Antibody mutations against a bacterial hemerythrin-like domain-containing protein

Target, a bacterial hemerythrin-like domain-containing protein: MNAISQLTQQHRLCDADFALTEEAVRQADWPKARAVFQAFQRAMLQHFSLEEDSLFPAFEAATGSNMGPTAVMRNEHSQMRALMQDMDQLLSAEHAADYLSCADTLLILMQQHNMKEENILYPMCSQLITGFDAMVSAGSAA

Starting antibody Fv, with VH and VL each numbered sequentially: VH: DVQLKQSGSSLVQPSQSLSVTCTVSGFSLTSNLDHWVRQSPGKGLEWLGVISDEGDTEYNAAFISRLSITKDNSKSQVFFKMNSLQARDTAIYYCARSVADPSLSPLLDYWGQGTSVTVSS VL: DIQVTQTPSSLSASLGGKVTITCKTSQDIFNFLAWYQHKPGKGPRLLIHYRNTLQPGIPSRFSGSGSGRDYSFSISNLEPEDIATYYCLQDFKLSTFGGGTKLEIK

A model of the two together, with the target as the first chain:
Amino acid sequence: MNAISQLTQQHRLCDADFALTEEAVRQADWPKARAVFQAFQRAMLQHFSLEEDSLFPAFEAATGSNMGPTAVMRNEHSQMRALMQDMDQLLSAEHAADYLSCADTLLILMQQHNMKEENILYPMCSQLITGFDAMVSAGSAA
Amino acid sequence: DVQLKQSGSSLVQPSQSLSVTCTVSGFSLTSNLDHWVRQSPGKGLEWLGVISDEGDTEYNAAFISRLSITKDNSKSQVFFKMNSLQARDTAIYYCARSVADPSLSPLLDYWGQGTSVTVSS
Amino acid sequence: DIQVTQTPSSLSASLGGKVTITCKTSQDIFNFLAWYQHKPGKGPRLLIHYRNTLQPGIPSRFSGSGSGRDYSFSISNLEPEDIATYYCLQDFKLSTFGGGTKLEIK
Repeated sequence: MNAISQLTQQHRLCDADFALTEEAVRQADWPKARAVFQAFQRAMLQHFSLEEDSLFPAFEAATGSNMGPTAVMRNEHSQMRALMQDMDQLLSAEHAADYLSCADTLLILMQQHNMKEENILYPMCSQLITGFDAMVSAGSAA
Repeated sequence: DVQLKQSGSSLVQPSQSLSVTCTVSGFSLTSNLDHWVRQSPGKGLEWLGVISDEGDTEYNAAFISRLSITKDNSKSQVFFKMNSLQARDTAIYYCARSVADPSLSPLLDYWGQGTSVTVSS
Repeated sequence: DIQVTQTPSSLSASLGGKVTITCKTSQDIFNFLAWYQHKPGKGPRLLIHYRNTLQPGIPSRFSGSGSGRDYSFSISNLEPEDIATYYCLQDFKLSTFGGGTKLEIK
């Protein structure tokens, strides 16, 4: 599986865990909601770490700037981390309506973020980064 | 609404330095880039450089030896300094701001009013 | 550094007509090209970014196209307020303006 397909699959897996968490919250199944949310959060943070530790630095080295597309992606990662931290607190307090409001915000941000990576950034990485497929495979296995 | 206000016009003698202050006001989000652009007679627009909120800078190679961009986030001010001005540096100097952009490119959406700089002979 | 060549340097066209301006870059800029309108006494106005995305409030008679190293900008149904100088800007690696195109309407 090439690097773009692997990264895109990680987005789809995170989307699936996000949807399962929302379903559990709507059913007031709080133990399930907590467990699936923790899996979602772990998957998101692992995906962010692959990008922040390997992908973004390689792109920045290839373009000679850290003020371009990867700066935007790093800022959105920070926003998503803050939202997930808030959602974790709301799940612990069993505040379903507030959780679902934060989830709506996170969904929009995730969709816009993933679209920019999949349609703009990842294709550039494929053309500009030597060893792109190997780098992503190594980072995903870790 | 973001607004950029620049310090006023200057008459500069050859070999002297230009300093322009850009003050940014209005509602602002995170992660801004502040650019400097000039328009000279006959040459049109030239991009000069950029500074991030973190203070990182990138400069046009033709100007890097005599250009310095700094900022003070607590005062919402960006400072432009260019040394060793000559007649060819006569231009209108603009500050411009781009914000975090959904299309992944810097969008120079917000511009100052311009600072007219004349280098006398 | 990425060089940008904008042509033509000037245009004259009739009201209601159509004009096209081109920009060529020295290397692939991955559609990171914007188009600006500049009128005397005002700061430049962003019209189009990322090759063909119109800014909010910009009429659809303005359009952009191209890819790789070759980009085009068109204005159809020319109106008197379109008298201006137009610039492309590559913003893939640093930023580089084209030389500009002065548009006059006869």

However plausible they seem, the structures and binding effects here were computed, not measured.

Mutant 1. VH T30→I + VH L104→I + VL Y50→P altered the starting design. VH T30 had grazed target N75, VH L104 had lain against target P69, V72, K116 and I120, and VL Y50 had also met I120. Predicted affinity was far lower, and the start remained the incumbent. The antibody could not be placed reliably, leaving no new contacts to read. Proline removes the aromatic ring and constrains the backbone, which may have disturbed the fit.

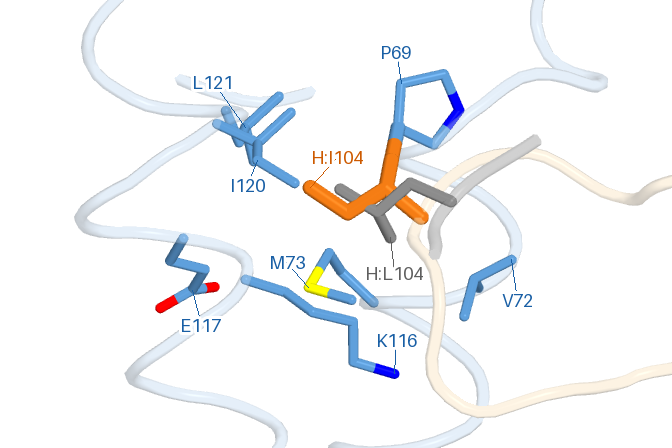
VH L104→I near target P69, V72, K116 and I120, with the old side chain gray, the new one orange and target residues blue. The close-ups each come from a single predicted structure, whose polar contacts are dashed; the discussion ignores those that don't recur across predictions.

Mutant 2. In VH L33→Q + VH S98→A + VH P102→D + VL K93→M, the old L33, P102 and K93 had only brushed target M67, K116 and T63, respectively, and S98 had no lasting contact. This mutant was superior by the score and became the incumbent. VH Q33 hydrogen-bonded to the backbone of target M67, and VL M93 settled against target T63. VH D102 lay loosely by target K116 and I120, while VH A98 stayed clear. An amide suited to an exposed loop backbone and an uncharged chain beside threonine could both have helped.

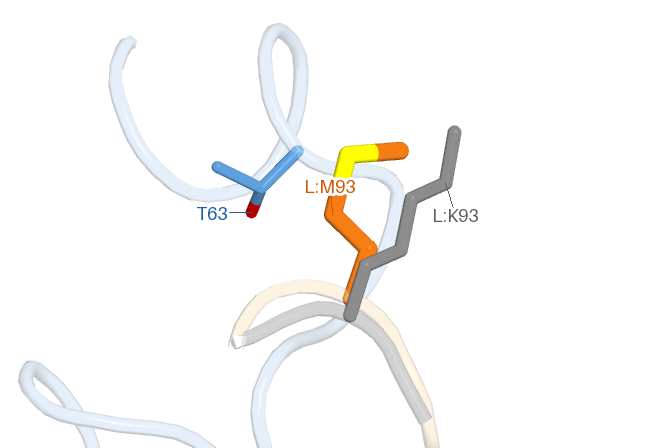
VL K93→M beside target T63.

Mutant 3. Next came VH T57→W + VL F30→H + VL M93→H. VH T57 had skimmed target M67, VL F30 had covered target M124, Q127 and L128, and VL M93 had rested on target T63. The mutant was far inferior by the score. VL H30 kept M124 and hydrogen-bonded to Q127 but lost L128. VL H93 bonded to the T63 backbone and met target G64, and VH D56 bonded to target N66. VH W57 gained nothing from its bulk. The added hydrogen bonds did not rescue the design, and the contacts did not reveal which mutation hurt.

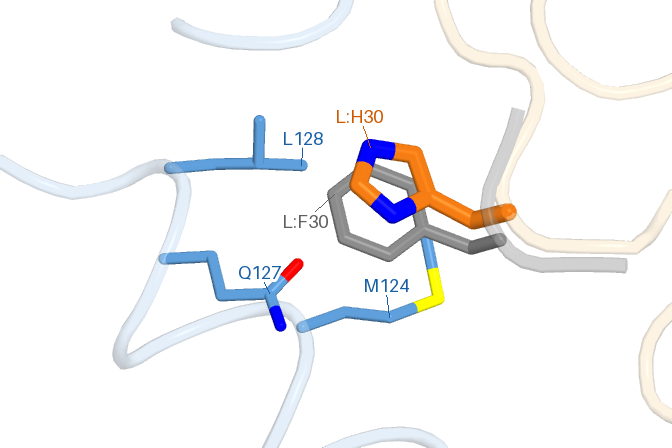
VL F30→H beside target M124, Q127 and L128.

Mutant 4. VH D101→E + VH D102→E + VL Y50→I + VL F92→K lengthened two aspartates at the fringe of target K116 and replaced two rings. VL Y50 had touched target I120, and VL F92 had spanned target T63, M124 and L128. Predicted affinity fell sharply, and no dependable model of the complex emerged. Putting a charged lysine against methionine and leucine was a plausible cost, though it was not tested alone.

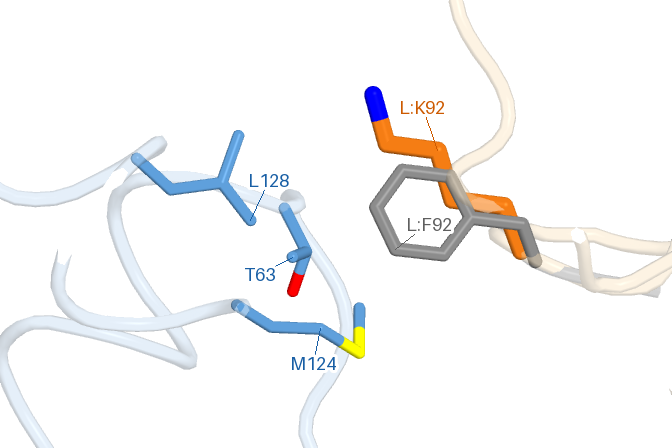
VL F92→K near target T63, M124 and L128.

Mutant 5. Before VH T57→K + VH D101→Q + VL Y50→K, the two VH residues had marginal contact with target M67 and K116, respectively, while VL Y50 leaned on target I120. By the score, the result was much inferior to the incumbent. The VH contacts stayed marginal, VL K50 hardly reached I120, and VL F92 left target T63. Trading a ring for a charge beside isoleucine may have weakened the nonpolar contact.

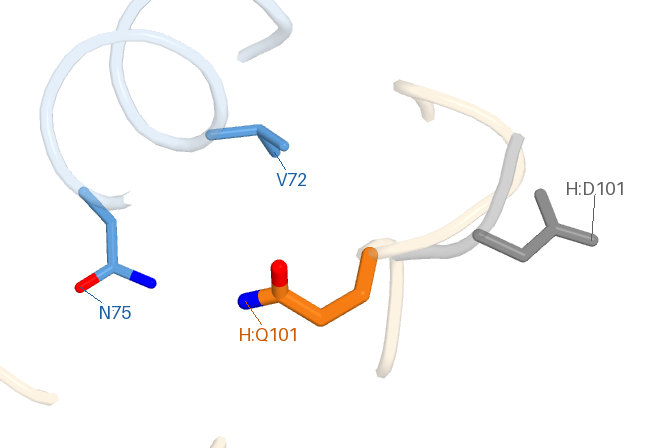
VH D101→Q with target V72 and N75.

Mutant 6. VH S52→G + VH D101→V + VH L104→I + VL F30→R followed. VH S52 had met target M67, and VH D101 had grazed target K116. VH L104 had contacted target P69, V72, M73, K116 and I120, and VL F30 target M124, Q127 and L128. Predicted affinity was essentially unchanged, so the incumbent stayed. VH G52 loosened from M67, VH V101 lost contact, VH I104 gave up V72 and M73, and VL R30 held only Q127, through a hydrogen bond. Meanwhile VH Q33 and D56 closed against M67, and D56 bonded to target N66, perhaps offsetting the losses.

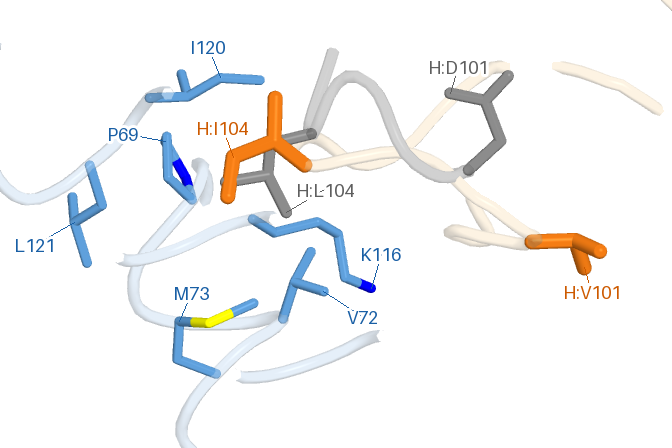
VH L104→I + VH D101→V near target P69, V72, M73, K116 and I120.

Mutant 7. VH S31→F + VH S103→F + VL F92→L put rings in place of two serines and removed another ring. VH S31 had no consistent partner, VH S103 had brushed target I120, and VL F92 had touched target T63, M124 and L128. Predicted affinity was higher, and all three mutations were carried forward. VH F103 spread over target P69, V72, M73, K116 and I120, taking over P69, V72 and M73 from VH L104. VL L92 retained only M124, and VH F31 made no lasting contact. A large ring covering this mostly nonpolar helical surface was the likeliest benefit, though it was not isolated.

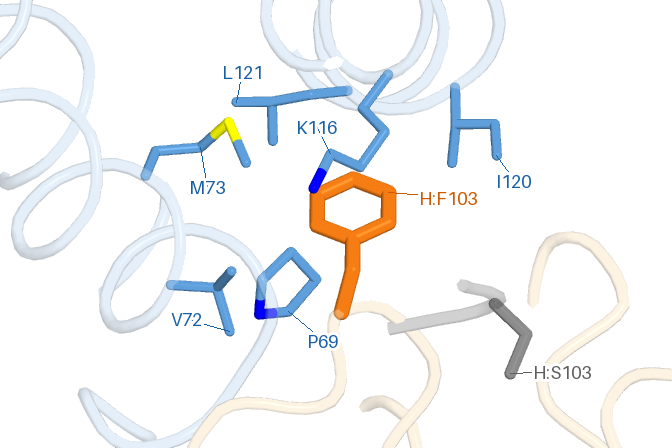
VH S103→F, with the old binder laid onto the new pose, near target P69, V72, M73, K116 and I120.

Mutant 8. Of the sites in VH D56→E + VH T57→E + VL F32→L + VL L94→I, only VL F32 had been firmly engaged, with target P69 and M124. The others had skirted target T63 through M67. The combination proved greatly inferior by the score. VH E56 bonded to target N66, while VH E57 and VL I94 remained peripheral. VL L32 lost P69, VH Q33 lost its bond to the M67 backbone, and VL F30 shifted from target L128 to P123. Leucine may have been too small to bridge the two helices as the ring had.

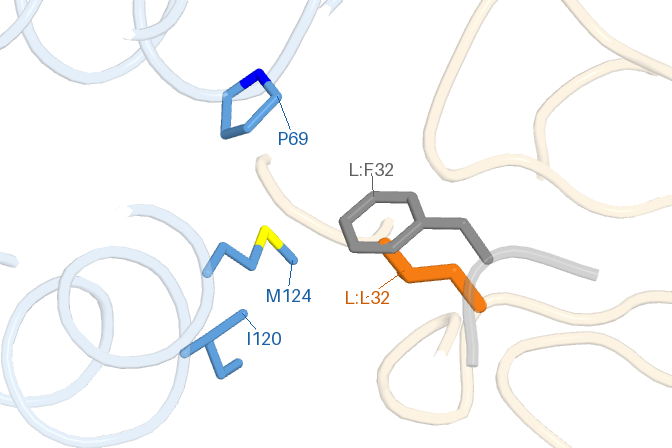
VL F32→L near target P69, I120 and M124.

Mutant 9. The mutations were VH E58→D + VH F103→L + VL L94→R. VH E58 had hydrogen-bonded to target S65 and the N66 backbone while lying against M67. VH F103 had covered the target patch around V72 and I120, and VL L94 had skimmed target T63 through S65. A large drop in predicted affinity followed. VH D58 kept only M67, probably because aspartate was too short for the former bonds. VH L103 disengaged, although VH L104 took up target P69, V72 and K116, and VL R94 bonded to the target G64 backbone.

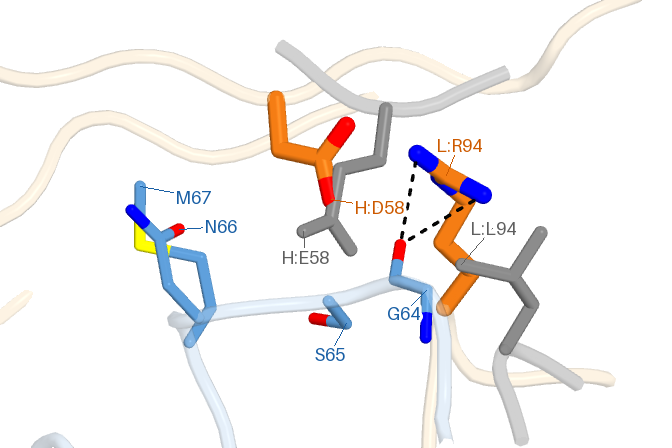
VH E58→D + VL L94→R beside target G64, S65, N66 and M67.

Mutant 10. VH D101→Y + VL F32→L + VL Y50→K replaced residues that had, in order, grazed target V72, bridged target P69 and M124, and brushed target I120. The score placed this mutant far below the incumbent. VH Y101 reached target V72 and N75, but both new VL residues lost contact. As in mutant 8, which shared VL F32→L, VH Q33 lost its backbone bond and VL F30 left target L128. The repetition suggested that the F32 ring helped seat the wider interface.

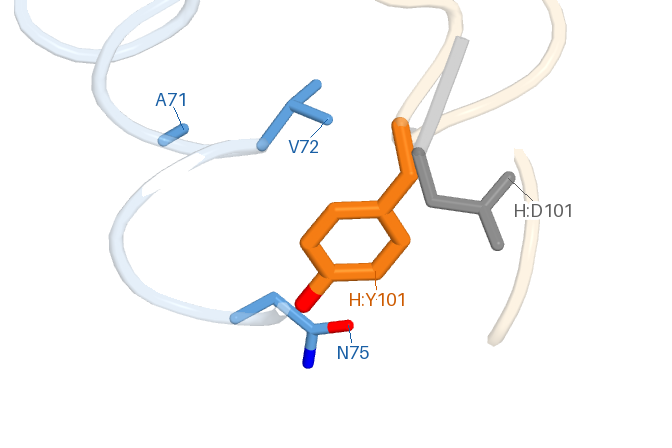
VH D101→Y near target A71, V72 and N75.

Mutant 11. VH V50→W + VH F103→Y + VL F30→V + VL L92→V changed four nonpolar contacts. VH V50 had touched target M67, VH F103 the target patch around V72 and I120, VL F30 target M124, Q127 and L128, and VL L92 target M124. Predicted affinity was much lower, and the antibody sat in a different pose. VH W50 grazed target A71, VH Y103 met target Q112, and VL V30 met target N119. VL V92 lay against target K116 and I120, its backbone bonding to K116. Added bulk in VH and lost bulk in VL may together have spoiled the original fit.

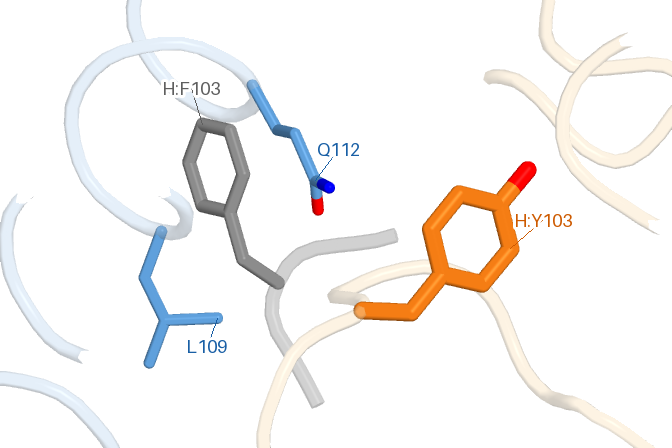
VH F103→Y, with the old binder laid onto the new pose, near target L109 and Q112.

Mutant 12. In VH S52→N + VH P106→V, the serine had rested against target M67 and the proline had no regular partner. The pair was superior by the score, giving a new incumbent. VH N52 kept M67, VH V106 met target G68, and VH F31 now lay across target A71, V72 and N75. VH F103 withdrew from target P69, V72 and M73, which VH L104 covered. Removing proline may have let the loop reseat and brought F31 into play, though N52 could also have contributed.

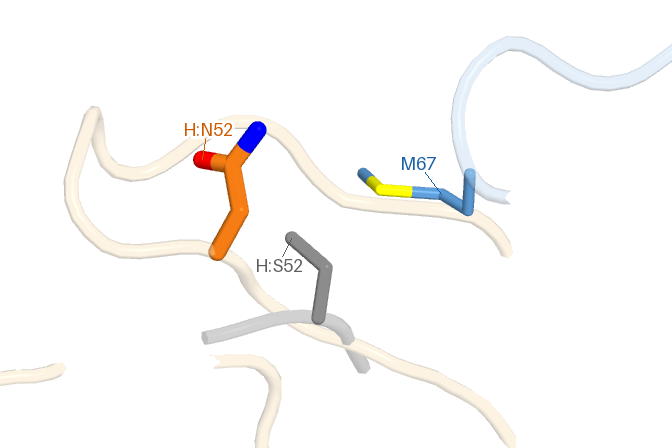
VH S52→N beside target M67.

Mutant 13. VH D101→P + VH D102→G + VL F30→Y + VL L92→P came next. VH D101 had been free of the target, and VH D102 had brushed target K116. VL F30 had covered target M124, Q127 and L128, and VL L92 target T63, P69 and M124. Predicted affinity came out far lower. VH P101 met target V72, and VH G102 stayed marginal. VL Y30 kept only M124, while VL P92 moved to target G68 and P69. VH A100 lost V72, VH L104 lost target L121, and VL F32 lost target I120. The prolines and glycine may have reshaped both loops, outweighing small gains at VH F103 and VL Y50.

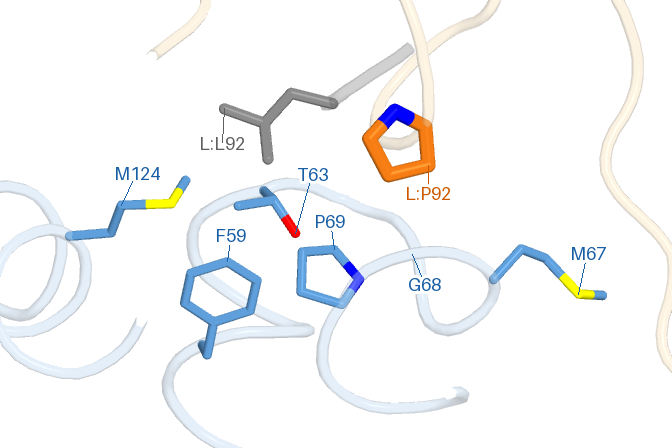
VL L92→P near target T63, G68, P69 and M124.

Mutant 14. VH T57→I + VL L94→I placed isoleucine where VH T57 had skimmed target M67 and VL L94 had touched target S65. The mutant was inferior by a wide margin in score. VH I57 remained peripheral, and VL I94 left S65, only grazing target T63 and G64. VH F103 regained target P69, V72 and M73, but VH F31 lost target N75, VH A100 lost V72, and VH L104 lost P69. Small changes at the edge may have shifted the whole fit, although the contacts did not fully explain so large a loss.

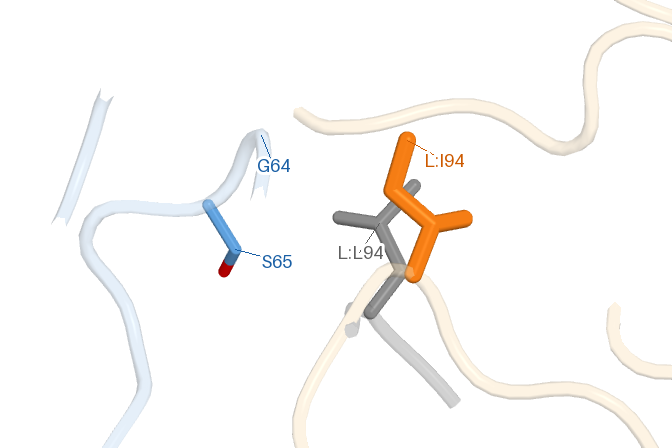
VL L94→I beside target G64 and S65.

Mutant 15. VH F31→S + VH Q33→L + VL M93→K restored three starting residues. VH F31 had covered target A71, V72 and N75, VH Q33 had bonded to the target M67 backbone, and VL M93 had touched target T63. Predicted affinity dropped steeply. VH S31 made no lasting contact, VH L33 touched M67 without the bond, and VL K93 still met T63. VH A100, L104 and V106 lost target V72, L121 and G68, respectively. The ring and the amide probably helped hold the neighboring loop in place, though their effects were not separated from that of VL M93.

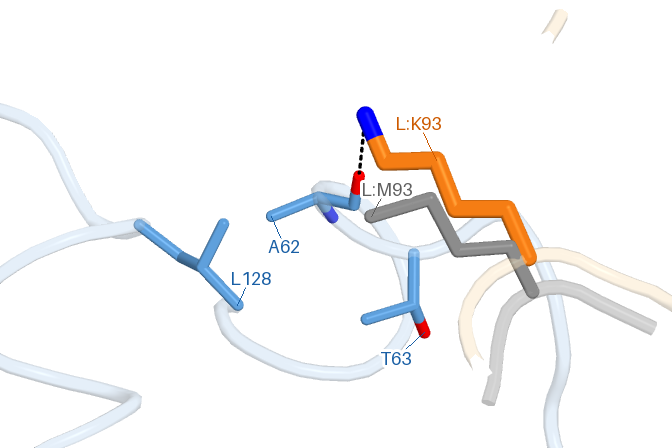
VL M93→K near target A62, T63 and L128.

The best design overall was mutant 12, which carried the mutations of mutants 2 and 7 along with its own. Its interface was modelled with confidence, and its predicted affinity was far higher than that of the start.

Final sequence: VH: DVQLKQSGSSLVQPSQSLSVTCTVSGFSLTFNQDHWVRQSPGKGLEWLGVINDEGDTEYNAAFISRLSITKDNSKSQVFFKMNSLQARDTAIYYCARAVADDFLSVLLDYWGQGTSVTVSS VL: DIQVTQTPSSLSASLGGKVTITCKTSQDIFNFLAWYQHKPGKGPRLLIHYRNTLQPGIPSRFSGSGSGRDYSFSISNLEPEDIATYYCLQDLMLSTFGGGTKLEIK

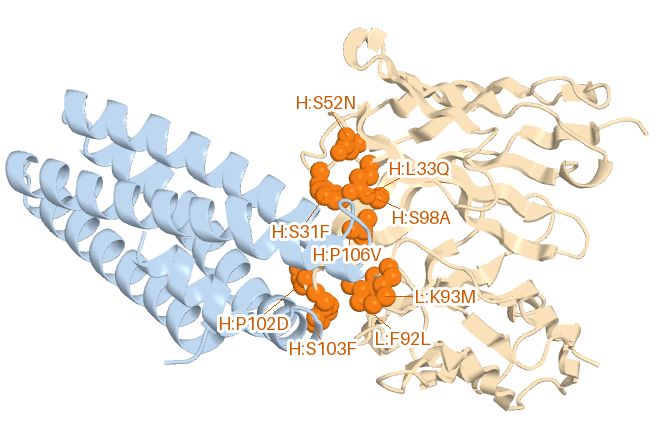
The final complex, with the target pale blue, the binder pale orange and side chains that differ from the start as orange spheres.

The predictions favored broad nonpolar coverage of the target's helices. VH L104 lay across target P69, V72, M73, K116, I120 and L121, with VH F103 beside it at I120 and VH A100 at V72. Rings suited VH F31, over target A71, V72 and N75, and VL F32, between target P69, I120 and M124. VL L92 and F30 also covered target M124, though arginine at VL 30 and isoleucine at VH 104 were tolerated together in one mutant.

At the target's loop, the predictions favored polar side chains with enough reach: VH E58 for target S65 and the N66 backbone, and VH Q33 for the M67 backbone. VH V50 and N52 flanked target M67, VH V106 met target G68, and VL M93 and L94 rested on target T63 and S65.

The predictions disfavored mutants that shortened VH E58, shrank VL F32, put lysine or proline at VL 92, or replaced VH T57, VH F103, VL Y50 or VL L94. Each of those changes came with others, so they are cautions rather than proven causes. Extra hydrogen bonds at the rim were no guarantee of higher predicted affinity.